The target is a DUF6916 domain-containing protein from Methylosinus.

Target sequence: MSIHDIAPRPMTLDEFVPMIGQILLADCNPSPAALELVSAKPLTNHGLTARPPFHLVFRSAPEVLLLPGVYAMRCGEWGPDAIYIEQMASLGFDAPGHYYQAVFN

Starting minibinder sequence: GIIVARPKKNGKYKDLLPPKAFLSYLDEEYSDETYIKAVRLAGKFLKALDNAKLSKEEIEDIKKYNIEIIRQAVKESPKAKKLLDEILA

Predicted structure:
Amino acid sequence: MSIHDIAPRPMTLDEFVPMIGQILLADCNPSPAALELVSAKPLTNHGLTARPPFHLVFRSAPEVLLLPGVYAMRCGEWGPDAIYIEQMASLGFDAPGHYYQAVFN
Amino acid sequence: GIIVARPKKNGKYKDLLPPKAFLSYLDEEYSDETYIKAVRLAGKFLKALDNAKLSKEEIEDIKKYNIEIIRQAVKESPKAKKLLDEILA
Repeated sequence: MSIHDIAPRPMTLDEFVPMIGQILLADCNPSPAALELVSAKPLTNHGLTARPPFHLVFRSAPEVLLLPGVYAMRCGEWGPDAIYIEQMASLGFDAPGHYYQAVFN
Repeated sequence: GIIVARPKKNGKYKDLLPPKAFLSYLDEEYSDETYIKAVRLAGKFLKALDNAKLSKEEIEDIKKYNIEIIRQAVKESPKAKKLLDEILA
């Protein structure tokens, strides 16, 4: 199966918790980008979602900026799976780089 | 230089994208010093973009996008907002 044909699927917070501190590879142009998963946390469920909502934070190295969009990502045997990310401010994070969030509602 | 990575557009998974947002989904309070640090980092990044191997139009679009992110992030800190305005002047 080509990574370009990956169908979206439901994901859960529990899939990501073991990957905290690990590197996911994002399939992108011009070349794959490394993203550290730095945070995986539940969000308050206001009764508006079909699944427990959660929030992920990724970090790229300072020399690499990922534009917002859907990236096929993998980490060891996890994935490839499609995740939408967008840049966020680096509030509360000390490691240098660019930070991104993914929201699962 | 800064390498700007872009998604490989594949039609199937883009239909599940959440709306584009500049909102914080984390309900956290930060000190003025944390906000100021974020502004200084944003300023360094904006300056470094001038040397990226991109067109002038692409650089300006990325700058505009990043300015909106940091402006929204620090709006509750008058000190950080003032510093941001000075950097952007």

All structures and changes in binding described here are computational predictions, and none has been confirmed by measurement.

## Trial 1: Loop positions 2 and 8

The binder carrying I2->V + K8->F is predicted to bind far worse than the baseline, here the starting design. Binder I2 only grazes target P62, E63 and L65, while binder K8 lies against target D27, C28 and N29 and forms a salt bridge with D27. Valine shortens one side chain, and phenylalanine replaces a charge with a bulky ring. The variant has no reliable pose, so contacts cannot show which change matters. Both are discarded.

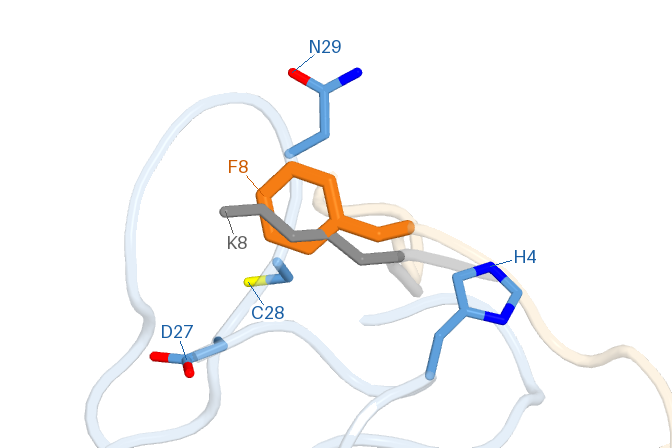
Binder K8->F near target H4, D27, C28 and N29, with the old side chain gray, the new one orange and target residues blue. The close-ups each come from a single predicted structure, whose polar contacts are dashed; the text follows the consensus of the predictions, so the two can differ.

## Trial 2: A loop and two helices

For K8->P + L41->E + Y65->M, predicted binding is stronger than the baseline's. Binder P8 loses the salt bridge but still rests against target D27, and its ring may stiffen the loop. In helix 1, E41 gives up a marginal contact with target S90. In helix 2, M65 keeps target P68 but loses Q87. No gained contact explains the improvement, and all three mutations are carried forward together.

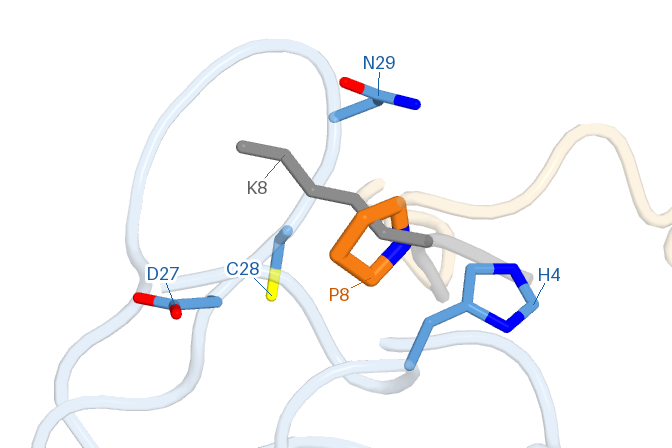
Binder K8->P beside target H4, D27, C28 and N29.

## Trial 3: Amide to acid

The N66->E variant is expected to associate about as readily as the baseline. At this helix 2 position, both asparagine and glutamate hydrogen-bond to target Q87, suggesting that the bond tolerates extra length and a negative charge. The baseline keeps N66.

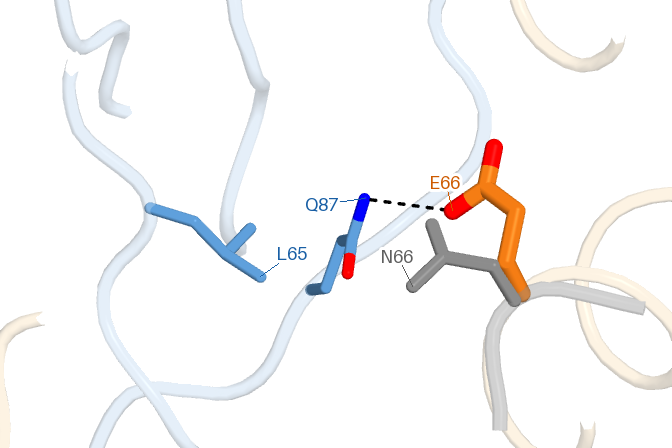
Binder N66->E with target L65 and Q87.

## Trial 4: Moving a branch

Carrying I2->L, the binder outperforms the baseline in predicted binding. Just ahead of the binder's strand, isoleucine only brushes target E63 and L65, whereas leucine settles against E63. Branching farther from the backbone may fit this surface better. Elsewhere, binder N10 gains a backbone hydrogen bond to target H4, and binder Y13 meets target P8 and A82. L2 joins the baseline.

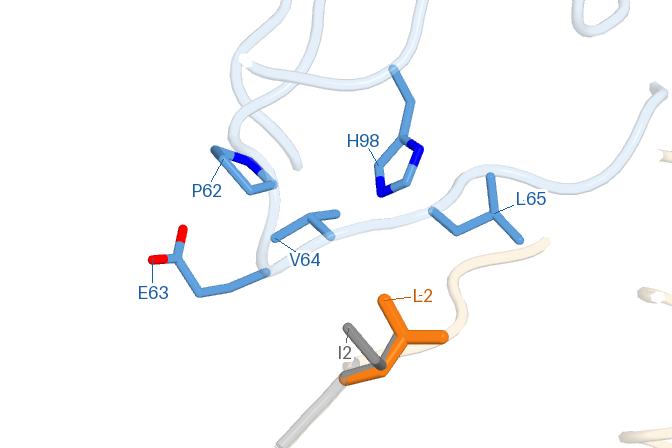
Binder I2->L among target P62, E63, V64, L65 and H98.

## Trial 5: A hydroxyl and two acids

The F22->Y + A38->E + I69->E variant is computed to bind far less strongly than the baseline. Beforehand, binder loop residue F22 contacts target Q101 and V103, A38 in helix 1 contacts target L91, and I69 in helix 2 covers target Q87, M88 and A89. Charges probably suit these largely nonpolar helix contacts poorly, but there is no dependable pose to check this against. The baseline stands.

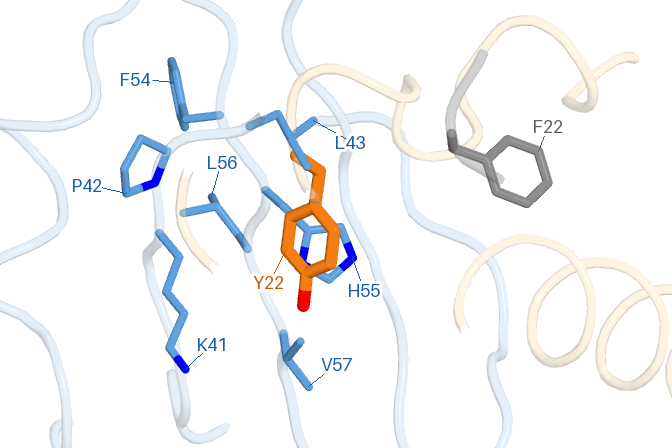
Binder F22->Y, laid onto the earlier pose, near target K41, L43, H55 and V57.

## Trial 6: Rearranging charges

With R6->E + P18->R, modelled association is far less favorable than for the baseline. In the binder's strand, E6 retains arginine's backbone hydrogen bond with target N29 and its packing against L67. Loop residue P18 rests on target Y84, while R18 merely skims target E86. The lost packing, a looser loop or the charge reversal could each contribute. Neither mutation is kept.

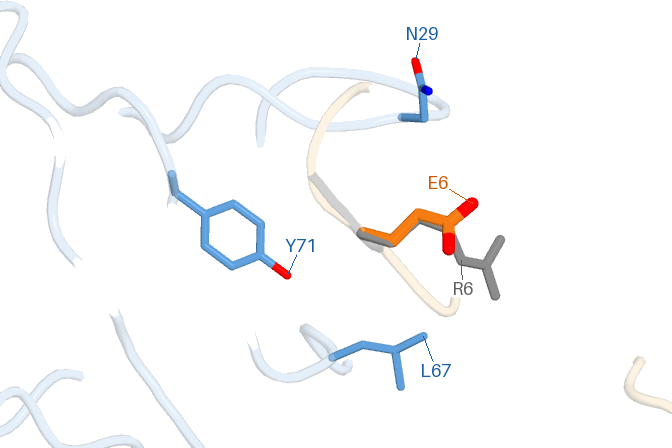
Binder R6->E alongside target N29, L67 and Y71.

## Trial 7: Positions 12, 30 and 73

The binder with K12->A + Y30->H + A73->K falls far short of the baseline in predicted binding. In the baseline's loops, K12 touches target H4 and Y30 lies over target L91 and G92, while A73 in helix 2 sits at the edge of target A89 and L91. Histidine and lysine may be too polar for this patch, although the variant cannot be placed with confidence. All three mutations are dropped.

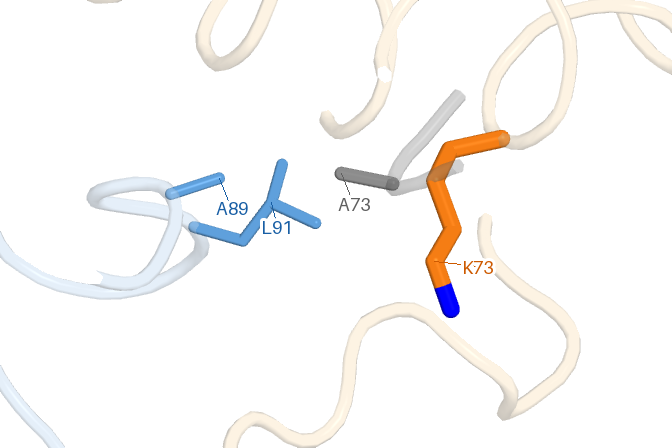
Binder A73->K, overlaid on the earlier pose, beside target A89 and L91.

## Trial 8: Three hydrophobic residues

For I3->K + F22->L + I62->E, computed binding is far weaker than the baseline's. Binder strand residue I3 packs against target P30 and pairs its backbone with target E63 and L65. Binder F22 meets target Q101 and V103, and I62 in helix 2 meets target L65. Charging two hydrophobic contacts is a plausible cause, but no reliable pose emerges and no mutation is isolated. The baseline is unchanged.

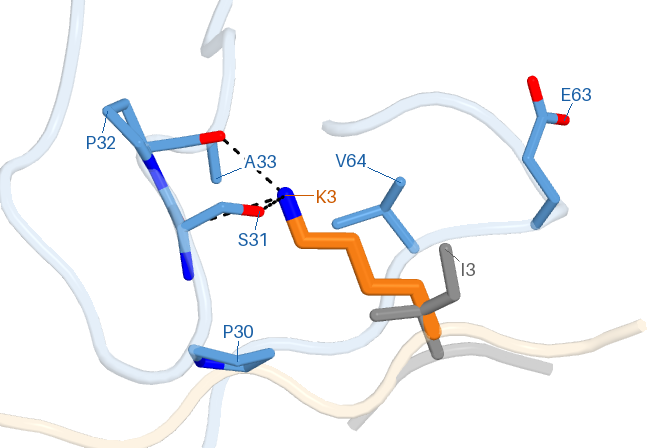
Binder I3->K near target P30, S31, P32, E63 and V64.

## Trial 9: The loop after the strand

The P7->K + Y13->F variant is expected to associate far less readily than the baseline. Binder P7 fits against target G69, V70 and Y71, whereas K7 only grazes target C28 and Y71. Binder Y13 contacts target I3, I6, P8, V70 and A82 and hydrogen-bonds to the target backbone at I6 and A7. F13, lacking the hydroxyl, lies on target L67 instead. The pose shifts and binder N10 loses its bond to target H4, suggesting that this loop helps position the binder. Neither mutation is retained.

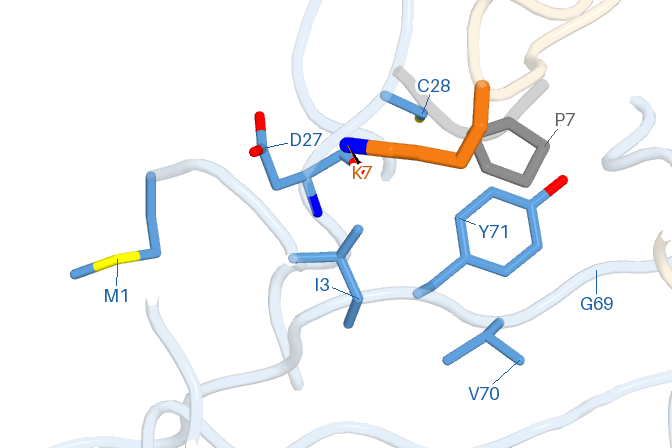
Binder P7->K with target C28, G69, V70 and Y71.

## Trial 10: Aromatic to aliphatic

The binder carrying F45->L is predicted to outperform the baseline in binding. In helix 1, F45 contacts target H98, while L45 reaches both H98 and target L65. The smaller, branched side chain may nest better between them. The gain comes despite binder Y13 losing its bond to target I6 and binder I62 leaving target L65. L45 is carried forward.

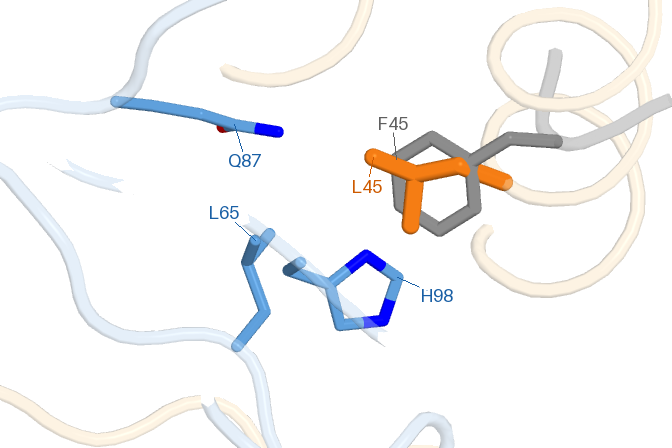
Binder F45->L beside target L65, Q87 and H98.

## Trial 11: Helix positions 34 and 65

The T34->E + M65->Y variant is modelled to bind more strongly than the baseline. Binder E34, like threonine, hardly reaches target L91. The restored Y65 spans target P68 and Q87, where methionine meets only P68, plausibly because a ring offers a broader face.

Binder K9 and Y25 also gain contacts with target H4 and H55 respectively, and binder E28 forms a salt bridge with target K41, while binder Y13, P18 and F22 each lose some packing. Credit cannot be divided, and both mutations enter the baseline.

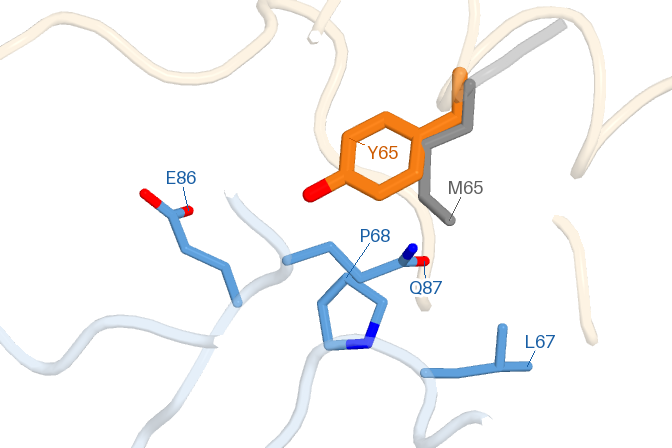
Binder M65->Y near target L67, P68, E86 and Q87.

## Trial 12: Along helix 1

With E34->M + Y35->E + L45->E, the binder is predicted to associate far less readily than the baseline. Binder E34 is peripheral, but Y35 rests on target L91 and L45 on target L65 and H98. Glutamates would probably be costly to bury against these leucines, though the variant yields no trustworthy pose. The baseline stays.

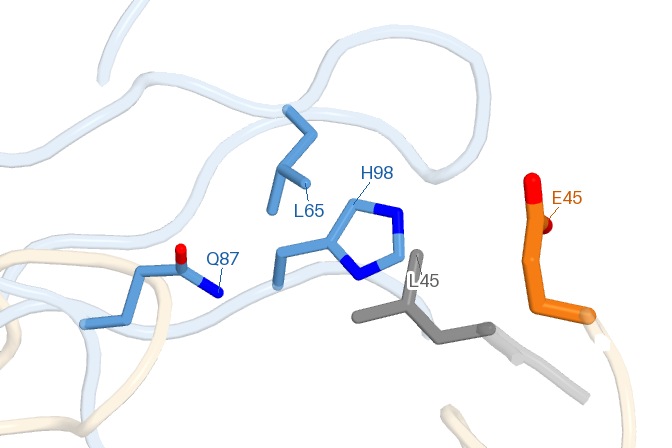
Binder L45->E, placed on the earlier pose, with target L65, Q87 and H98.

## Trial 13: A larger ring

Carrying F22->W, the binder roughly matches the baseline in predicted binding. Loop residue F22 now only brushes target Q87 and Q101. Tryptophan packs against target M88, A89 and Q101, and binder L16 gains contact with target L67. The contacts do not explain why this extra packing brings no clear benefit. F22 remains.

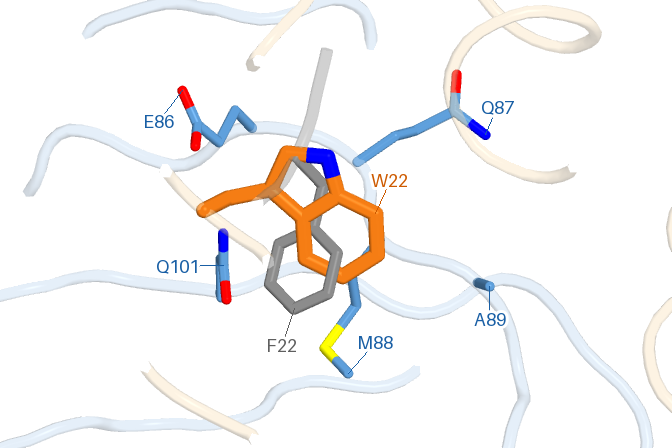
Binder F22->W among target Q87, M88, A89 and Q101.

## Trial 14: Neutral polar side chains

For Y35->Q + L49->T + Y65->N, predicted binding is far weaker than the baseline's. In helix 1, Q35 still contacts target L91, while T49 loses a faint contact with target L65. In helix 2, the short N65 no longer reaches target P68 or Q87. Binder L2, I3 and K9 also lose contacts, though binder P8, Y13 and P18 gain some. Reduced nonpolar packing may underlie the decline, and the variant is set aside.

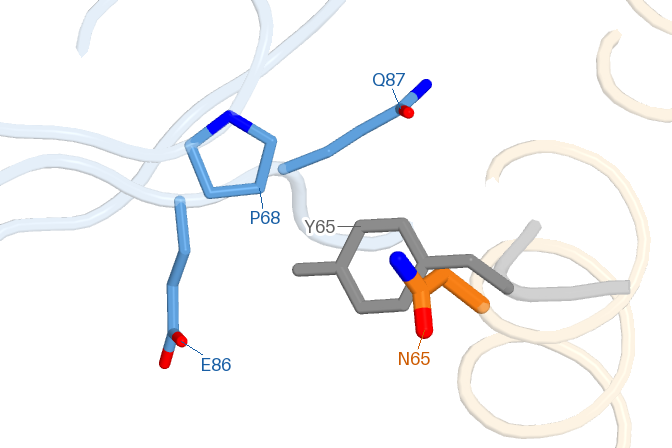
Binder Y65->N with target P68, E86 and Q87.

## Trial 15: One larger, one smaller

The L16->F + I69->T variant is expected to associate far less readily than the baseline. Binder loop residue L16 scarcely meets target P68, whereas F16 lies against target I6, A7, P8, V70 and A82 in a shifted pose. Binder I69 covers target Q87, M88 and A89, but the smaller, polar T69 only grazes A89. Binder L2 and I3 also lose target V64 and P30. The new patch apparently fails to compensate, and neither mutation is kept.

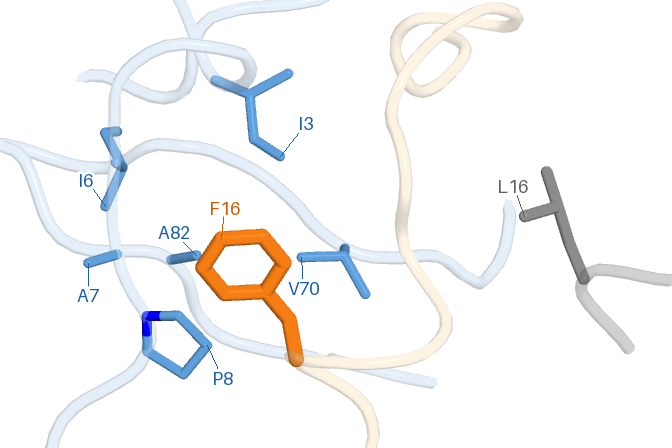
Binder L16->F near target I6, A7, P8, V70 and A82, with the old binder laid onto the new pose.

## Trial 16: Loop positions 16 and 18

The binder with L16->Y + P18->K is about level with the baseline in computed binding. Binder Y16, like leucine, only skims target P68, and neither residue at position 18 holds a steady contact. These positions seem peripheral in the current pose. The baseline is retained.

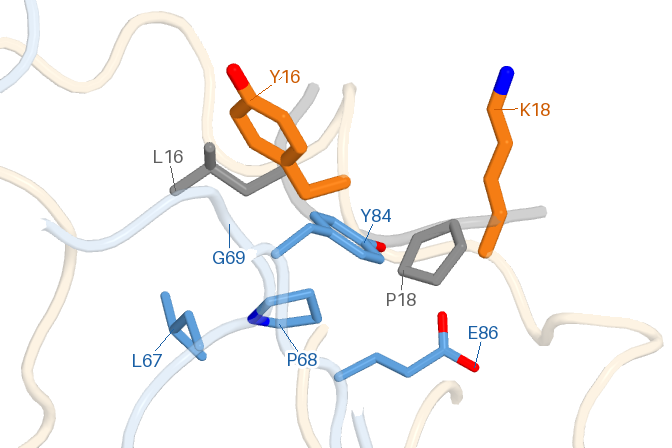
Binder L16->Y + P18->K near target L67, P68, G69, Y84 and E86.

## Trial 17: Ring to flexible chain

The F22->M variant is predicted to bind about as strongly as the baseline. Binder F22 lightly touches target Q87 and Q101, and methionine makes no lasting contact. Together with the tryptophan result, this suggests that the position contributes little here. F22 stays.

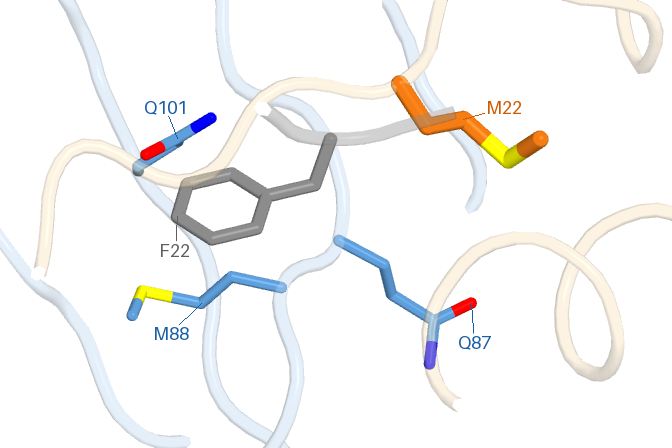
Binder F22->M with target Q87, M88 and Q101.

## Trial 18: Positions 9, 30 and 41

With K9->R + Y30->M + E41->D, the binder is expected to associate about as readily as the baseline. In the loops, R9 trades target H4 for a glancing contact with target N29, and M30 covers target L91 and G92 as tyrosine does. In helix 1, D41 turns a faint contact with target S90 into packing and a hydrogen bond. Binder L26 and K37 gain contacts with target F93, but K37 loses its salt bridge to target D94. Gains and losses may cancel, and the baseline holds.

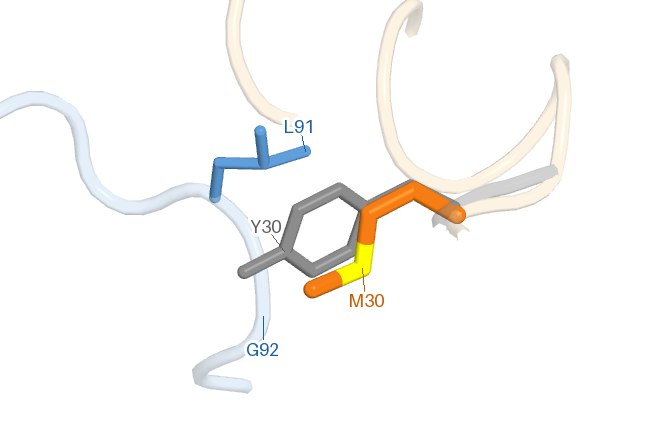
Binder Y30->M beside target L91 and G92.

## What the predictions favor

The best design comes from trial 11. It carries I2->L + K8->P + T34->E + L41->E + F45->L and is predicted to bind far better than the start.

Final sequence: GLIVARPPKNGKYKDLLPPKAFLSYLDEEYSDEEYIKAVREAGKLLKALDNAKLSKEEIEDIKKYNIEIIRQAVKESPKAKKLLDEILA

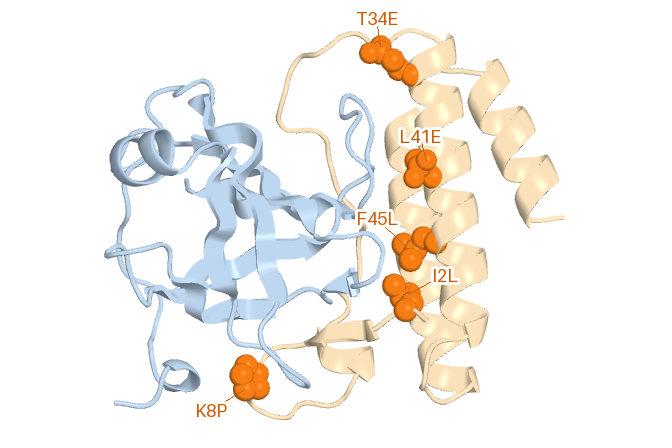
The final complex, with the target pale blue, the binder pale orange and side chains that differ from the start as orange spheres.

The predictions favor a binder strand at positions 3 to 6 whose backbone pairs with target N29, E63, L65 and L67, followed by proline at 7 against target G69 and Y71. Leucine has the clearest support, tested alone both at binder position 2, beside target E63 to L65, and at 45, against target L65 and H98.

Evidence from combined mutations favors nonpolar surfaces at binder positions 30, 35 and 38 around target L91, tyrosine at 65 across target P68 and Q87, and isoleucine at 69 over target Q87 to A89. Polar contacts complete the modelled interface: binder E28 and K37 pair with target K41 and D94, and either asparagine or glutamate at binder position 66 bonds to target Q87.

Binder positions 16, 18 and 22 tolerate some substitutions without clear gain. The predictions disfavor combinations that put charges at binder packing positions 3, 7, 35, 38, 45 or 69, or short polar side chains at 65 or 69, even when new contacts form elsewhere.